The target is a bacterial DUF86 domain-containing protein.

Target sequence: MSKREWKLFIEDILESIALIEKYIRKMDFNKFSKDRKTIDAVVRNLEIIGEASKYIPGNIKQKYKEIDWAGVVGLRNRIAHEYFGISAEIVWNIITKELTILKEQLKKI

Starting binder sequence: GEEDLLELREEFKRVFARIMELAEDDGGEAALEAVRLRVEFRRLFYRAIENPEAVPEILRELEQLLRAAEELLREVAARRERRRRRRRRQ

Predicted complex (target, then binder):
């Protein structure tokens, strides 16, 4: 892939954010925390976001430094607990707060 | 090669979008399966980017995932058609 095709990875991230937003559109935290199928789908999309962001070139990441690229790349590690698995509260805070900011930042690229 | 990878990605996107559109009334199971197929598709796609020598083998695997997504689409469409027929009989 040429460096100009890195925008495909931006598309993957934006699509994954859109899917997460669709899954939680009619939920508050209480409903989300009890819906294991939705949590699983959300976590899978967060993994894609993290994986796709690895392929964004360093010069692009340097140009858009306001984006927390390290935090995005590390999404899987940020939501996993060694002993208790995935915290619904941590996932909820990421998808309702951080992803909204990330989405707006990525649209400027 | 690269053109084939991009073509499969675009076709998968179209099939995926259609599944998600039709599955809105389907209780969520088809949408979750479609998401699972998308995850696998993206993982193989990224592997092909990193390993150009493996592209021919990975293309075959991506085609299999596309066929699985197409089968899922047919199942969702059939369920939607059955629901429409039941309403017309009322």
């Amino acid at each position: 892939m040429s460096k100009r095709e890195w925008k495909l990875f931006i598309e993957d991230i934006l699509e994954s954010i859109a899917l997460i937003e669709k899954y939680i559109r009619k939920m508050d935290f209480n409903k989300f925390s009890k819906d294991r199928k939705t949590i699983d789908a959300v976590v899978r999309n967060l993994e894609i976001i993290g994986e796709a962001s690895k392929y964004i070139p360093g010069n692009i990441k340097q140009k858009y430094k306001e984006i927390d690229w390290a935090g995005v790349v590390g999404l899987r590690n940020r939501i996993a607990h060694e002993y208790f698995g995935i915290s619904a509260e941590i996932v909820w805070n990421i998808i309702t707060k951080e992803l909204t900011i990330l989405k707006e930042q990525l649209k400027k690229i | 090669g690269e053109e084939d990878l991009l073509e499969l990605r675009e076709e998968f996107k179209r099939v995926f979008a259609r599944i998600m559109e039709l599955a809105e009334d389907d209780g969520g199971e088809a949408a979750l399966e479609a998401v699972r197929l998308r995850v696998e598709f993206r993982r193989l796609f990224y592997r092909a980017i990193e390993n150009p020598e493996a592209v021919p083998e990975i293309l075959r695997e991506l085609e299999q995932l596309l066929r699985a997504a197409e089968e899922l689409l047919r199942e969702v469409a059939a369920r939607r058609e059955r629901r429409r027929r039941r309403r017309r009989r009322q």

All structures and changes in binding described here are computed predictions, and none has been confirmed by measurement.

## Mutant 1

Q: The binder's Glu2 packs against target Met1, near the like-charged Glu5, and its Glu29 pairs with target Lys37. Its Arg38 forms a salt bridge with target Glu15, hydrogen-bonds to Ser16 and Asn45, and rests on Leu19. Is E2L/E29P/R38K predicted to improve on the starting design?

A: No, it is a step backward, and the starting design stays. No reliable binding arrangement emerges. Lysine keeps the charge but may not reproduce arginine's several hydrogen bonds, and proline could disturb the second helix.

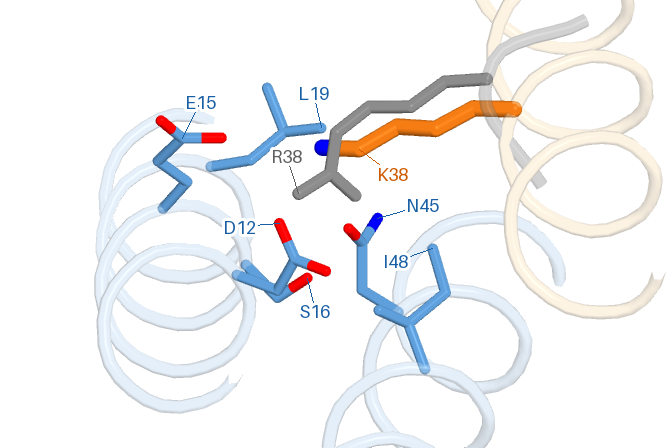
R38K near target Glu15, Ser16 and Asn45, with the old side chain gray, the new one orange and target residues blue. Dashes in these pictures mark polar contacts in a single prediction; the text counts only contacts that most of the models share.

## Mutant 2

Q: On the binder's second helix, Leu32 lies against target Lys37 and Ala41, while Arg38 pairs with target Glu15. Following L32S/R38E, how does predicted binding compare with the best design so far?

A: It is worse. Ser32 only grazes target Lys37, and Glu38 finds no lasting partner. Binder Arg9 and Arg42 also lose salt bridges, despite some new contacts elsewhere. A negative charge probably fits poorly beside the target's acidic Asp12 and Glu15.

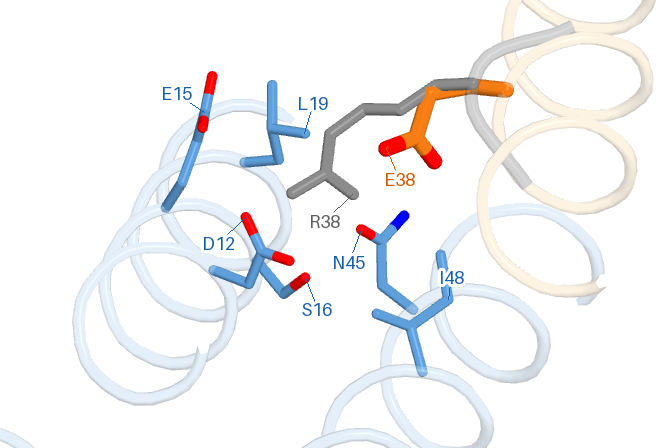
R38E with target Asp12, Glu15, Ser16 and Asn45.

## Mutant 3

Q: Binder Glu2 and Ile49 both touch target Met1, Ile49 also meets target Phe9, and Arg38 bonds to target Glu15, Ser16 and Asn45. What's the verdict on E2V/R38Y/I49R?

A: Strongly unfavourable, with much weaker predicted binding. The binder cannot be placed with confidence. Tyrosine cannot supply the salt bridge at 38, and arginine at 49 brings charge to a greasy patch, so either could contribute.

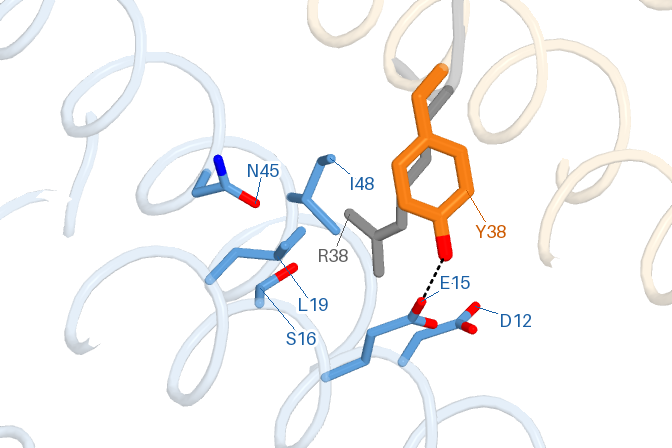
R38Y with target Glu15, Ser16, Leu19 and Asn45.

## Mutant 4

Q: Lys13, on the binder's first helix, forms salt bridges with target Glu11 and Glu15, and binder Glu29 forms one with target Lys37. How does K13Y/E29Q change predicted affinity?

A: It probably lowers it sharply. The modelled complex is too uncertain to show new contacts. Both mutations remove a charge that complements the target, which may explain the loss.

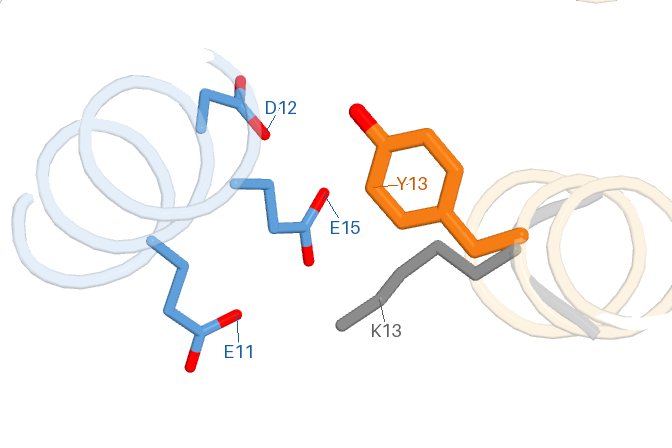
K13Y laid onto the earlier design's pose, with target Glu11, Asp12 and Glu15.

## Mutant 5

Q: Binder Glu2 sits by target Met1 and Glu5, Phe16 rests on target Leu19, and Leu32 on target Lys37 and Ala41. Is E2K/F16L/L32D predicted to be an improvement?

A: No, it is a large step backward, with no dependable pose. Lysine could ease repulsion from target Glu5, but any benefit seems outweighed by shrinking one hydrophobic side chain and making another charged.

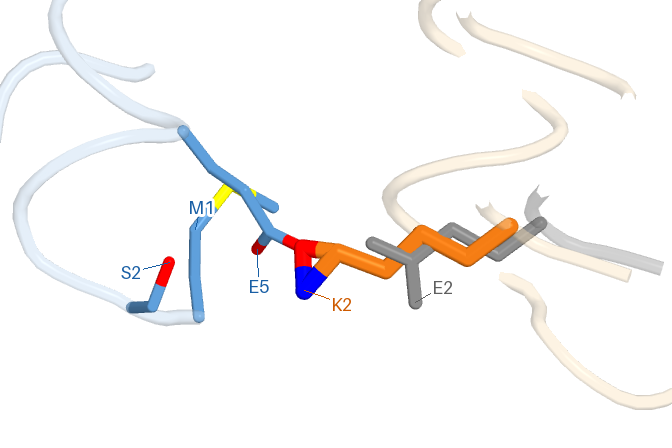
E2K with target Met1, Ser2 and Glu5.

## Mutant 6

Q: Binder Leu6 packs against target Met1, and binder Glu50 against target Tyr55. How is L6A/E50M expected to compare with the best design so far?

A: It is expected to bind worse, and its position on the target is unresolved. Alanine offers less packing surface, and methionine gives up a charged group, but no new contacts are available to tell which matters.

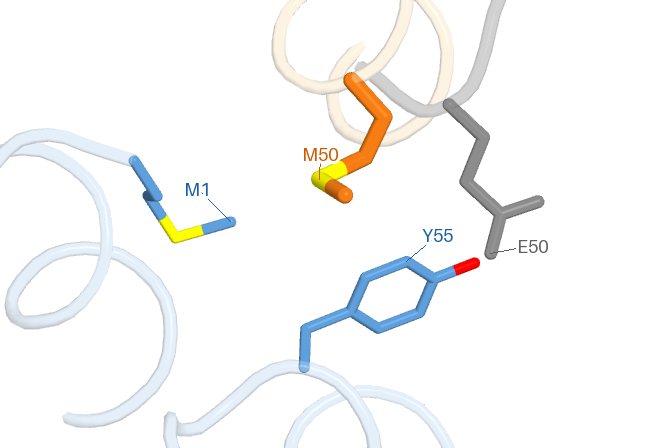
E50M with target Met1 and Tyr55.

## Mutant 7

Q: Binder Lys13 pairs with target Glu11 and Glu15. Binder Tyr46 nestles among target Phe9, Glu51, Ala52 and Tyr55 and hydrogen-bonds to Asp12. What's the verdict on K13R/Y46G?

A: Very unfavourable, with predicted binding far weaker. No convincing complex forms in the model. Arginine preserves the charge at 13, so suspicion falls on glycine, which removes the whole ring and tends to destabilize helices.

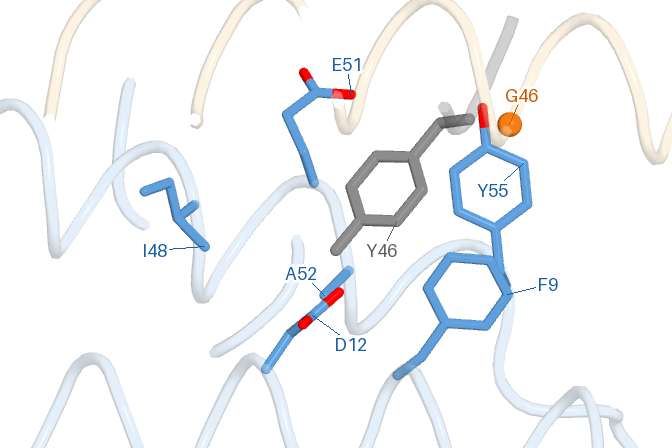
Y46G with target Phe9, Asp12, Glu51, Ala52 and Tyr55.

## Mutant 8

Q: On the binder's first helix, Leu6 contacts target Met1 and Phe16 contacts target Leu19. What does L6F/F16N do to computed affinity?

A: It probably lowers it, and the docking becomes uncertain. Small, polar asparagine is a poor substitute for a ring lying against leucine, although the bulkier Phe6 may also play a part.

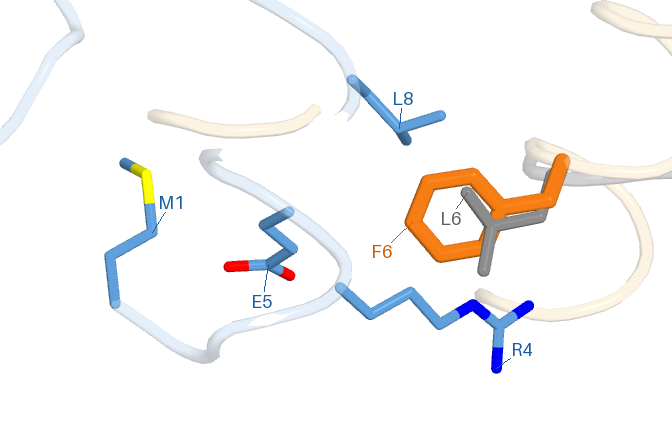
L6F with target Met1, Arg4, Glu5 and Leu8.

## Mutant 9

Q: Binder Arg9 rests on target Leu8 and pairs with Glu11 and Asp12. Binder Lys13 pairs with target Glu11 and Glu15, while Arg36 only brushes target Arg44. Is R9E/K13W/R36K predicted to beat the best design so far?

A: No, it falls behind, without a trustworthy pose. Reversing one positive charge and removing another likely spoils the match to this acidic stretch of target helix.

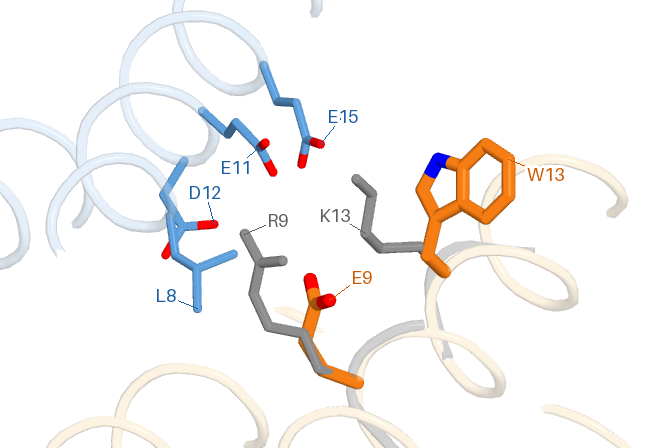
R9E and K13W laid onto the earlier design's pose, with target Leu8, Glu11, Asp12 and Glu15.

## Mutant 10

Q: Binder Lys13 bridges target Glu11 and Glu15, and binder Met20 lightly touches target Leu19, Lys22 and Tyr23. Following K13Y/M20L, how does modelled binding compare?

A: It is much worse, and the binding mode is unclear. K13Y now appears in a second failing combination, which points toward the lost charge without isolating it.

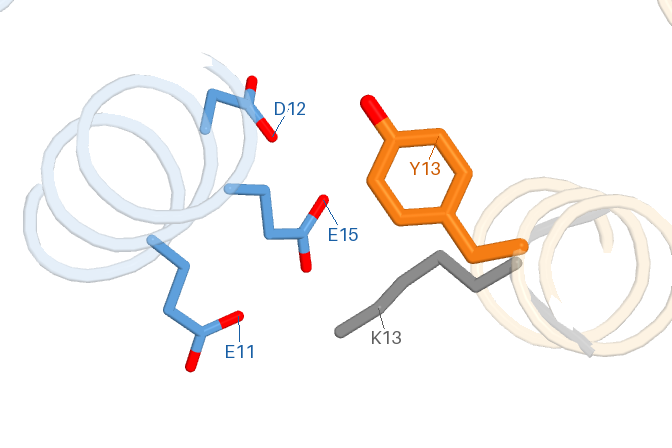
K13Y laid onto the earlier design's pose, beside target Glu11, Asp12 and Glu15.

## Mutant 11

Q: Binder Lys13 pairs with target Glu11 and Glu15, and binder Glu29 with target Lys37. What's the verdict on K13I/E29Q?

A: Strongly unfavourable, with far weaker predicted binding and no settled placement. Isoleucine fares much as tyrosine does alongside E29Q, suggesting that the missing charges matter more than the replacement's shape. The starting design remains the best design so far.

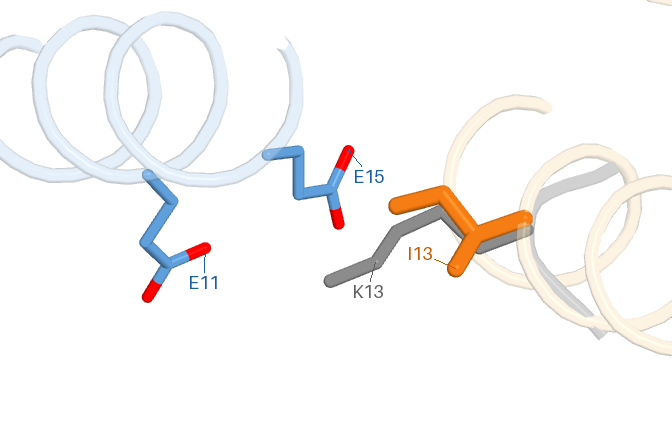
K13I with target Glu11 and Glu15.

## Mutant 12

Q: Binder Phe16 packs on target Leu19, Ala31 skims target Tyr23, and Tyr46 sits among target Phe9, Glu51, Ala52 and Tyr55, bonding to Asp12. How does F16L/A31E/Y46L change expected affinity?

A: It probably lowers it. The prediction leaves the new contacts undetermined. Leucine keeps both aromatic positions hydrophobic, but likely covers less surface and cannot replace the hydroxyl of Tyr46.

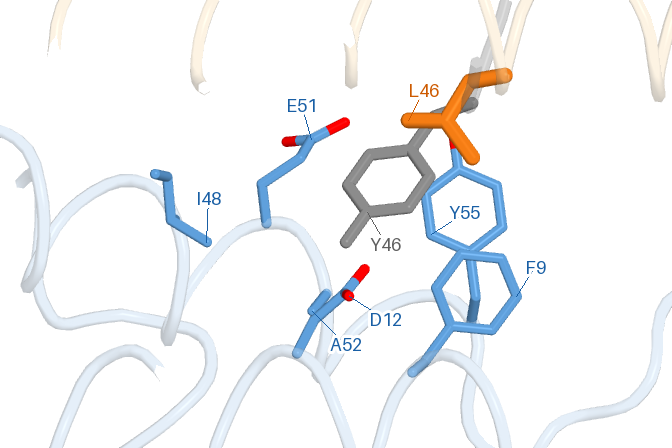
Y46L with target Phe9, Asp12, Glu51, Ala52 and Tyr55.

## Mutant 13

Q: On the binder's second helix, Gly28 has no lasting target contact, Val35 packs against target Tyr23, and Arg43 pairs with target Glu47. Is G28S/V35S/R43M predicted to be an improvement?

A: Yes, a large one, and all three mutations are carried forward. Ser35 hydrogen-bonds to target Tyr23, Met43 packs against target Glu51, and Ser28 stays clear of the target. Binder Asp26, Arg38 and Arg42 gain packing, while Lys13 loses its salt bridge to target Glu15 and Leu32 leaves target Ala41. A small hydrogen-bonding group and a flexible hydrophobic one may let the helix seat better, but the credit cannot be divided.

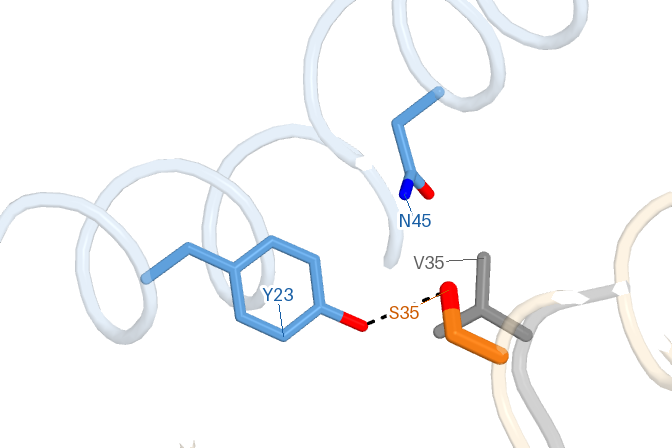
V35S with target Tyr23 and Asn45.

## Mutant 14

Q: Binder Leu6 now only grazes target Glu5 and Leu8, while binder Glu50 packs against target Tyr55 and hydrogen-bonds to it. How does L6D/E50Q compare in predicted binding with the best design so far?

A: It binds worse in the model, so mutant 13 stays. Asp6 has no stable partner, Gln50 keeps the packing but loses the hydrogen bond, and binder Arg9 loses its bond to the backbone of target Leu8. Neutral glutamine is plausibly a weaker acceptor, and target Glu5 may repel Asp6.

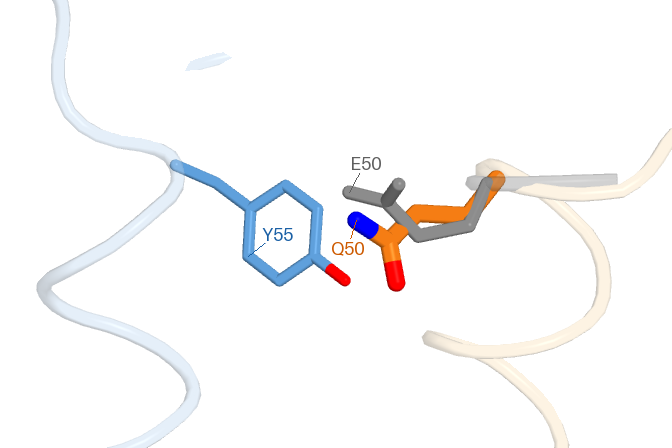
E50Q with target Tyr55.

## Mutant 15

Q: Binder Ala31 makes slight contact with target Tyr23. Binder Arg42 forms salt bridges with target Asp12 and Glu15 and packs on Ile48. What's the verdict on A31I/R42L?

A: Favourable: predicted binding improves, and both mutations are kept. Ile31 packs against target Lys22 and Tyr23, and Leu42 against target Asp12 and Ile48. Binder Met20 reaches target Lys22 and Arg38 gains a bond to the backbone of target Asp12, though binder Asp26 and Leu32 lose packing on target Lys22 and Lys37. Better hydrophobic fit apparently outweighs the lost salt bridges, but neither mutation is tested alone.

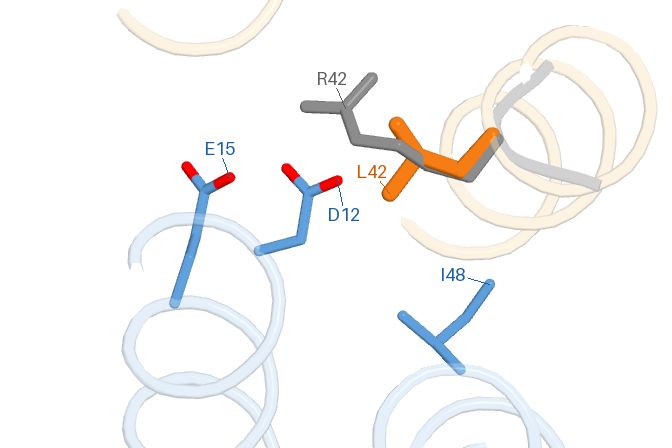
R42L with target Asp12, Glu15 and Ile48.

## Mutant 16

Q: Binder Glu2 lies near target Glu5, and Arg9 engages target Leu8 and Asp12. Binder Arg38 links target Asp12, Glu15, Ser16, Leu19 and Asn45. How does E2R/R9V/R38A change predicted affinity?

A: It probably lowers it greatly, leaving mutant 15 in the lead. The complex no longer takes a well-defined shape. Both arginines that pair with the target's acidic patch are gone, and a new one at position 2 seems unable to compensate.

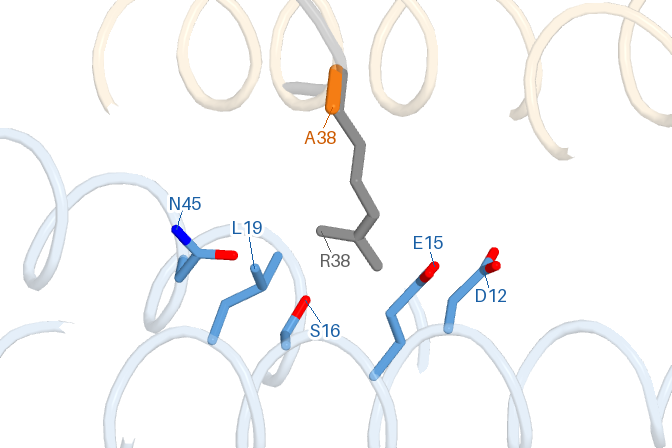
R38A laid onto the earlier design's pose, with target Asp12, Glu15, Ser16, Leu19 and Asn45.

## Mutant 17

Q: Binder Tyr46 packs among target Phe9, Glu51, Ala52 and Tyr55 and bonds to Asp12, while binder Glu50 bonds to target Tyr55. Is Y46T/E50K predicted to improve on the best design so far?

A: No, it is a major step backward. Thr46 retains only target Phe9 and Tyr55, and binder Ile49 loses contact with both. Lys50 still packs on target Tyr55 but trades its hydrogen bond for a salt bridge with target Glu5. Binder Arg9 and Lys13 gain salt bridges too, yet these apparently cannot make up for the lost packing and hydrogen bonds.

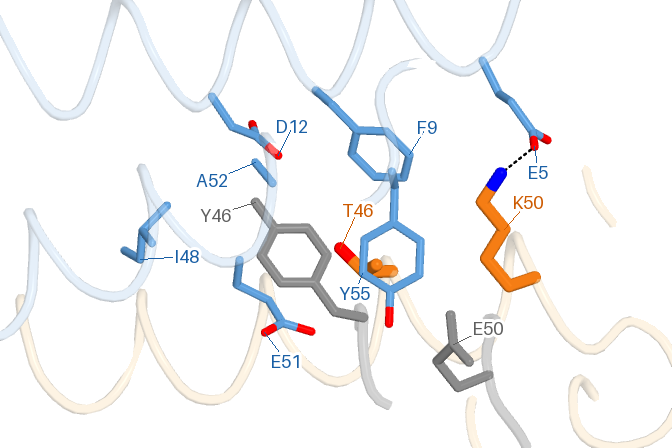
Y46T and E50K with target Glu5, Phe9, Asp12, Glu51, Ala52 and Tyr55.

## Mutant 18

Q: Binder Phe16 rests on target Glu15 and Leu19, and binder Leu42 on target Asp12 and Ile48. Following F16L/L42F, how does computed binding compare?

A: It is far worse. Leu16 loses steady contact with the target, and Phe42 keeps only target Asp12. Binder Met20, Met43 and Ile49 also shed contacts. Leucine may be too short at 16, and a rigid ring too bulky at 42.

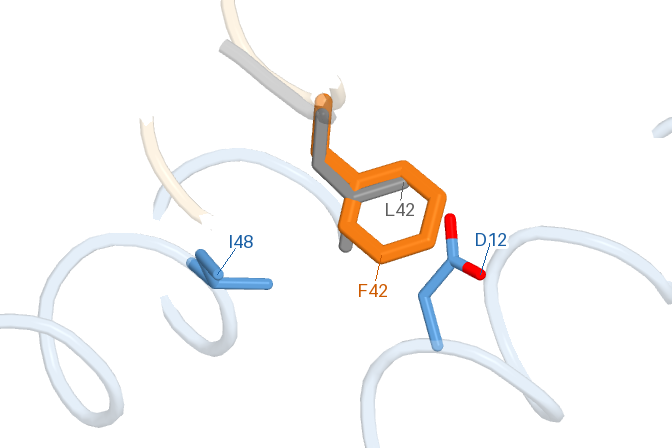
L42F with target Asp12 and Ile48.

## Mutant 19

Q: Binder Leu6 brushes target Glu5 and Leu8. Binder Tyr46 contacts target Phe9, Glu51, Ala52 and Tyr55 and hydrogen-bonds to Asp12. What's the verdict on L6T/Y46W?

A: Very unfavourable, with much weaker predicted binding. Thr6 just grazes target Met1. Trp46 keeps the tyrosine's contacts and adds packing on target Asp12 and Ile48, but binder Ile49 loses target Met1, Phe9 and Tyr55. The larger ring may push its neighbour away, though L6T could contribute.

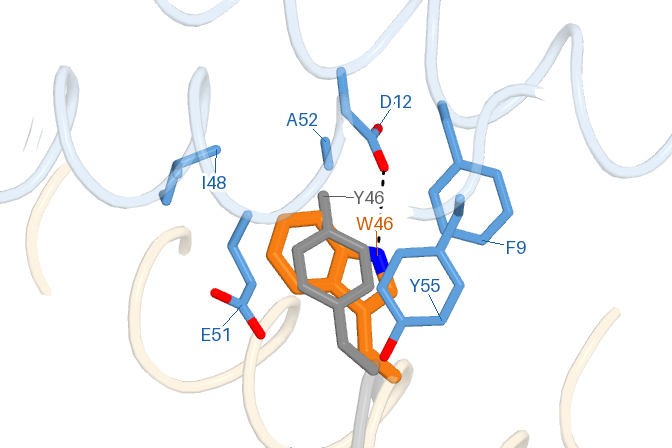
Y46W with target Phe9, Asp12, Ile48, Glu51, Ala52 and Tyr55.

## The resulting design

The overall best is mutant 15, which carries G28S/A31I/V35S/R42L/R43M. It is predicted to bind far better than the starting design, through a confidently modelled interface.

Final binder sequence: GEEDLLELREEFKRVFARIMELAEDDGSEAILEASRLRVEFLMLFYRAIENPEAVPEILRELEQLLRAAEELLREVAARRERRRRRRRRQ

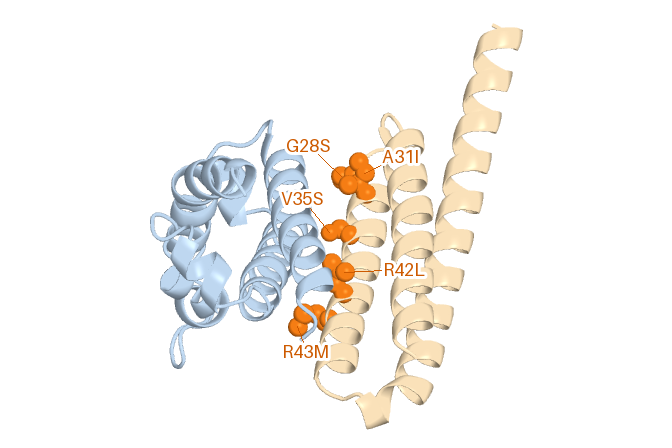
The whole final complex, with the target pale blue, the binder pale orange and side chains that differ from the start as orange spheres.

## What this target wants from a binder

Because every mutant combines mutations, these preferences are inferences. The predictions favor two anchors on the binder's second helix. One is Arg38, which pairs with target Glu15 and hydrogen-bonds to Ser16, Asn45 and the Asp12 backbone. The other is Tyr46, which bonds to target Asp12 and packs among Phe9, Glu51, Ala52 and Tyr55. Every mutant that replaces either one fares worse, even with lysine at 38 or tryptophan at 46.

Around these anchors, the predictions favor aliphatic side chains: Ile31 against target Lys22 and Tyr23, Val39, Leu42 and Met43 around target Ile48, and Ile49 against target Met1, Phe9 and Tyr55. They favor hydrogen-bonding groups at Ser35, facing target Tyr23 and Asn45, and at Glu50, facing target Tyr55. On the first helix they favor Phe16 over target Leu19 and positive charge toward the acidic patch, notably Arg9 by target Asp12. Lys13 also seems worth keeping, though it has no steady contact in the final complex.

The predictions argue against acidic residues facing target Glu11, Asp12 and Glu15, smaller side chains at 16 or 46, and extra bulk at 42 or 46. They also disfavor giving up snug packing for additional salt bridges.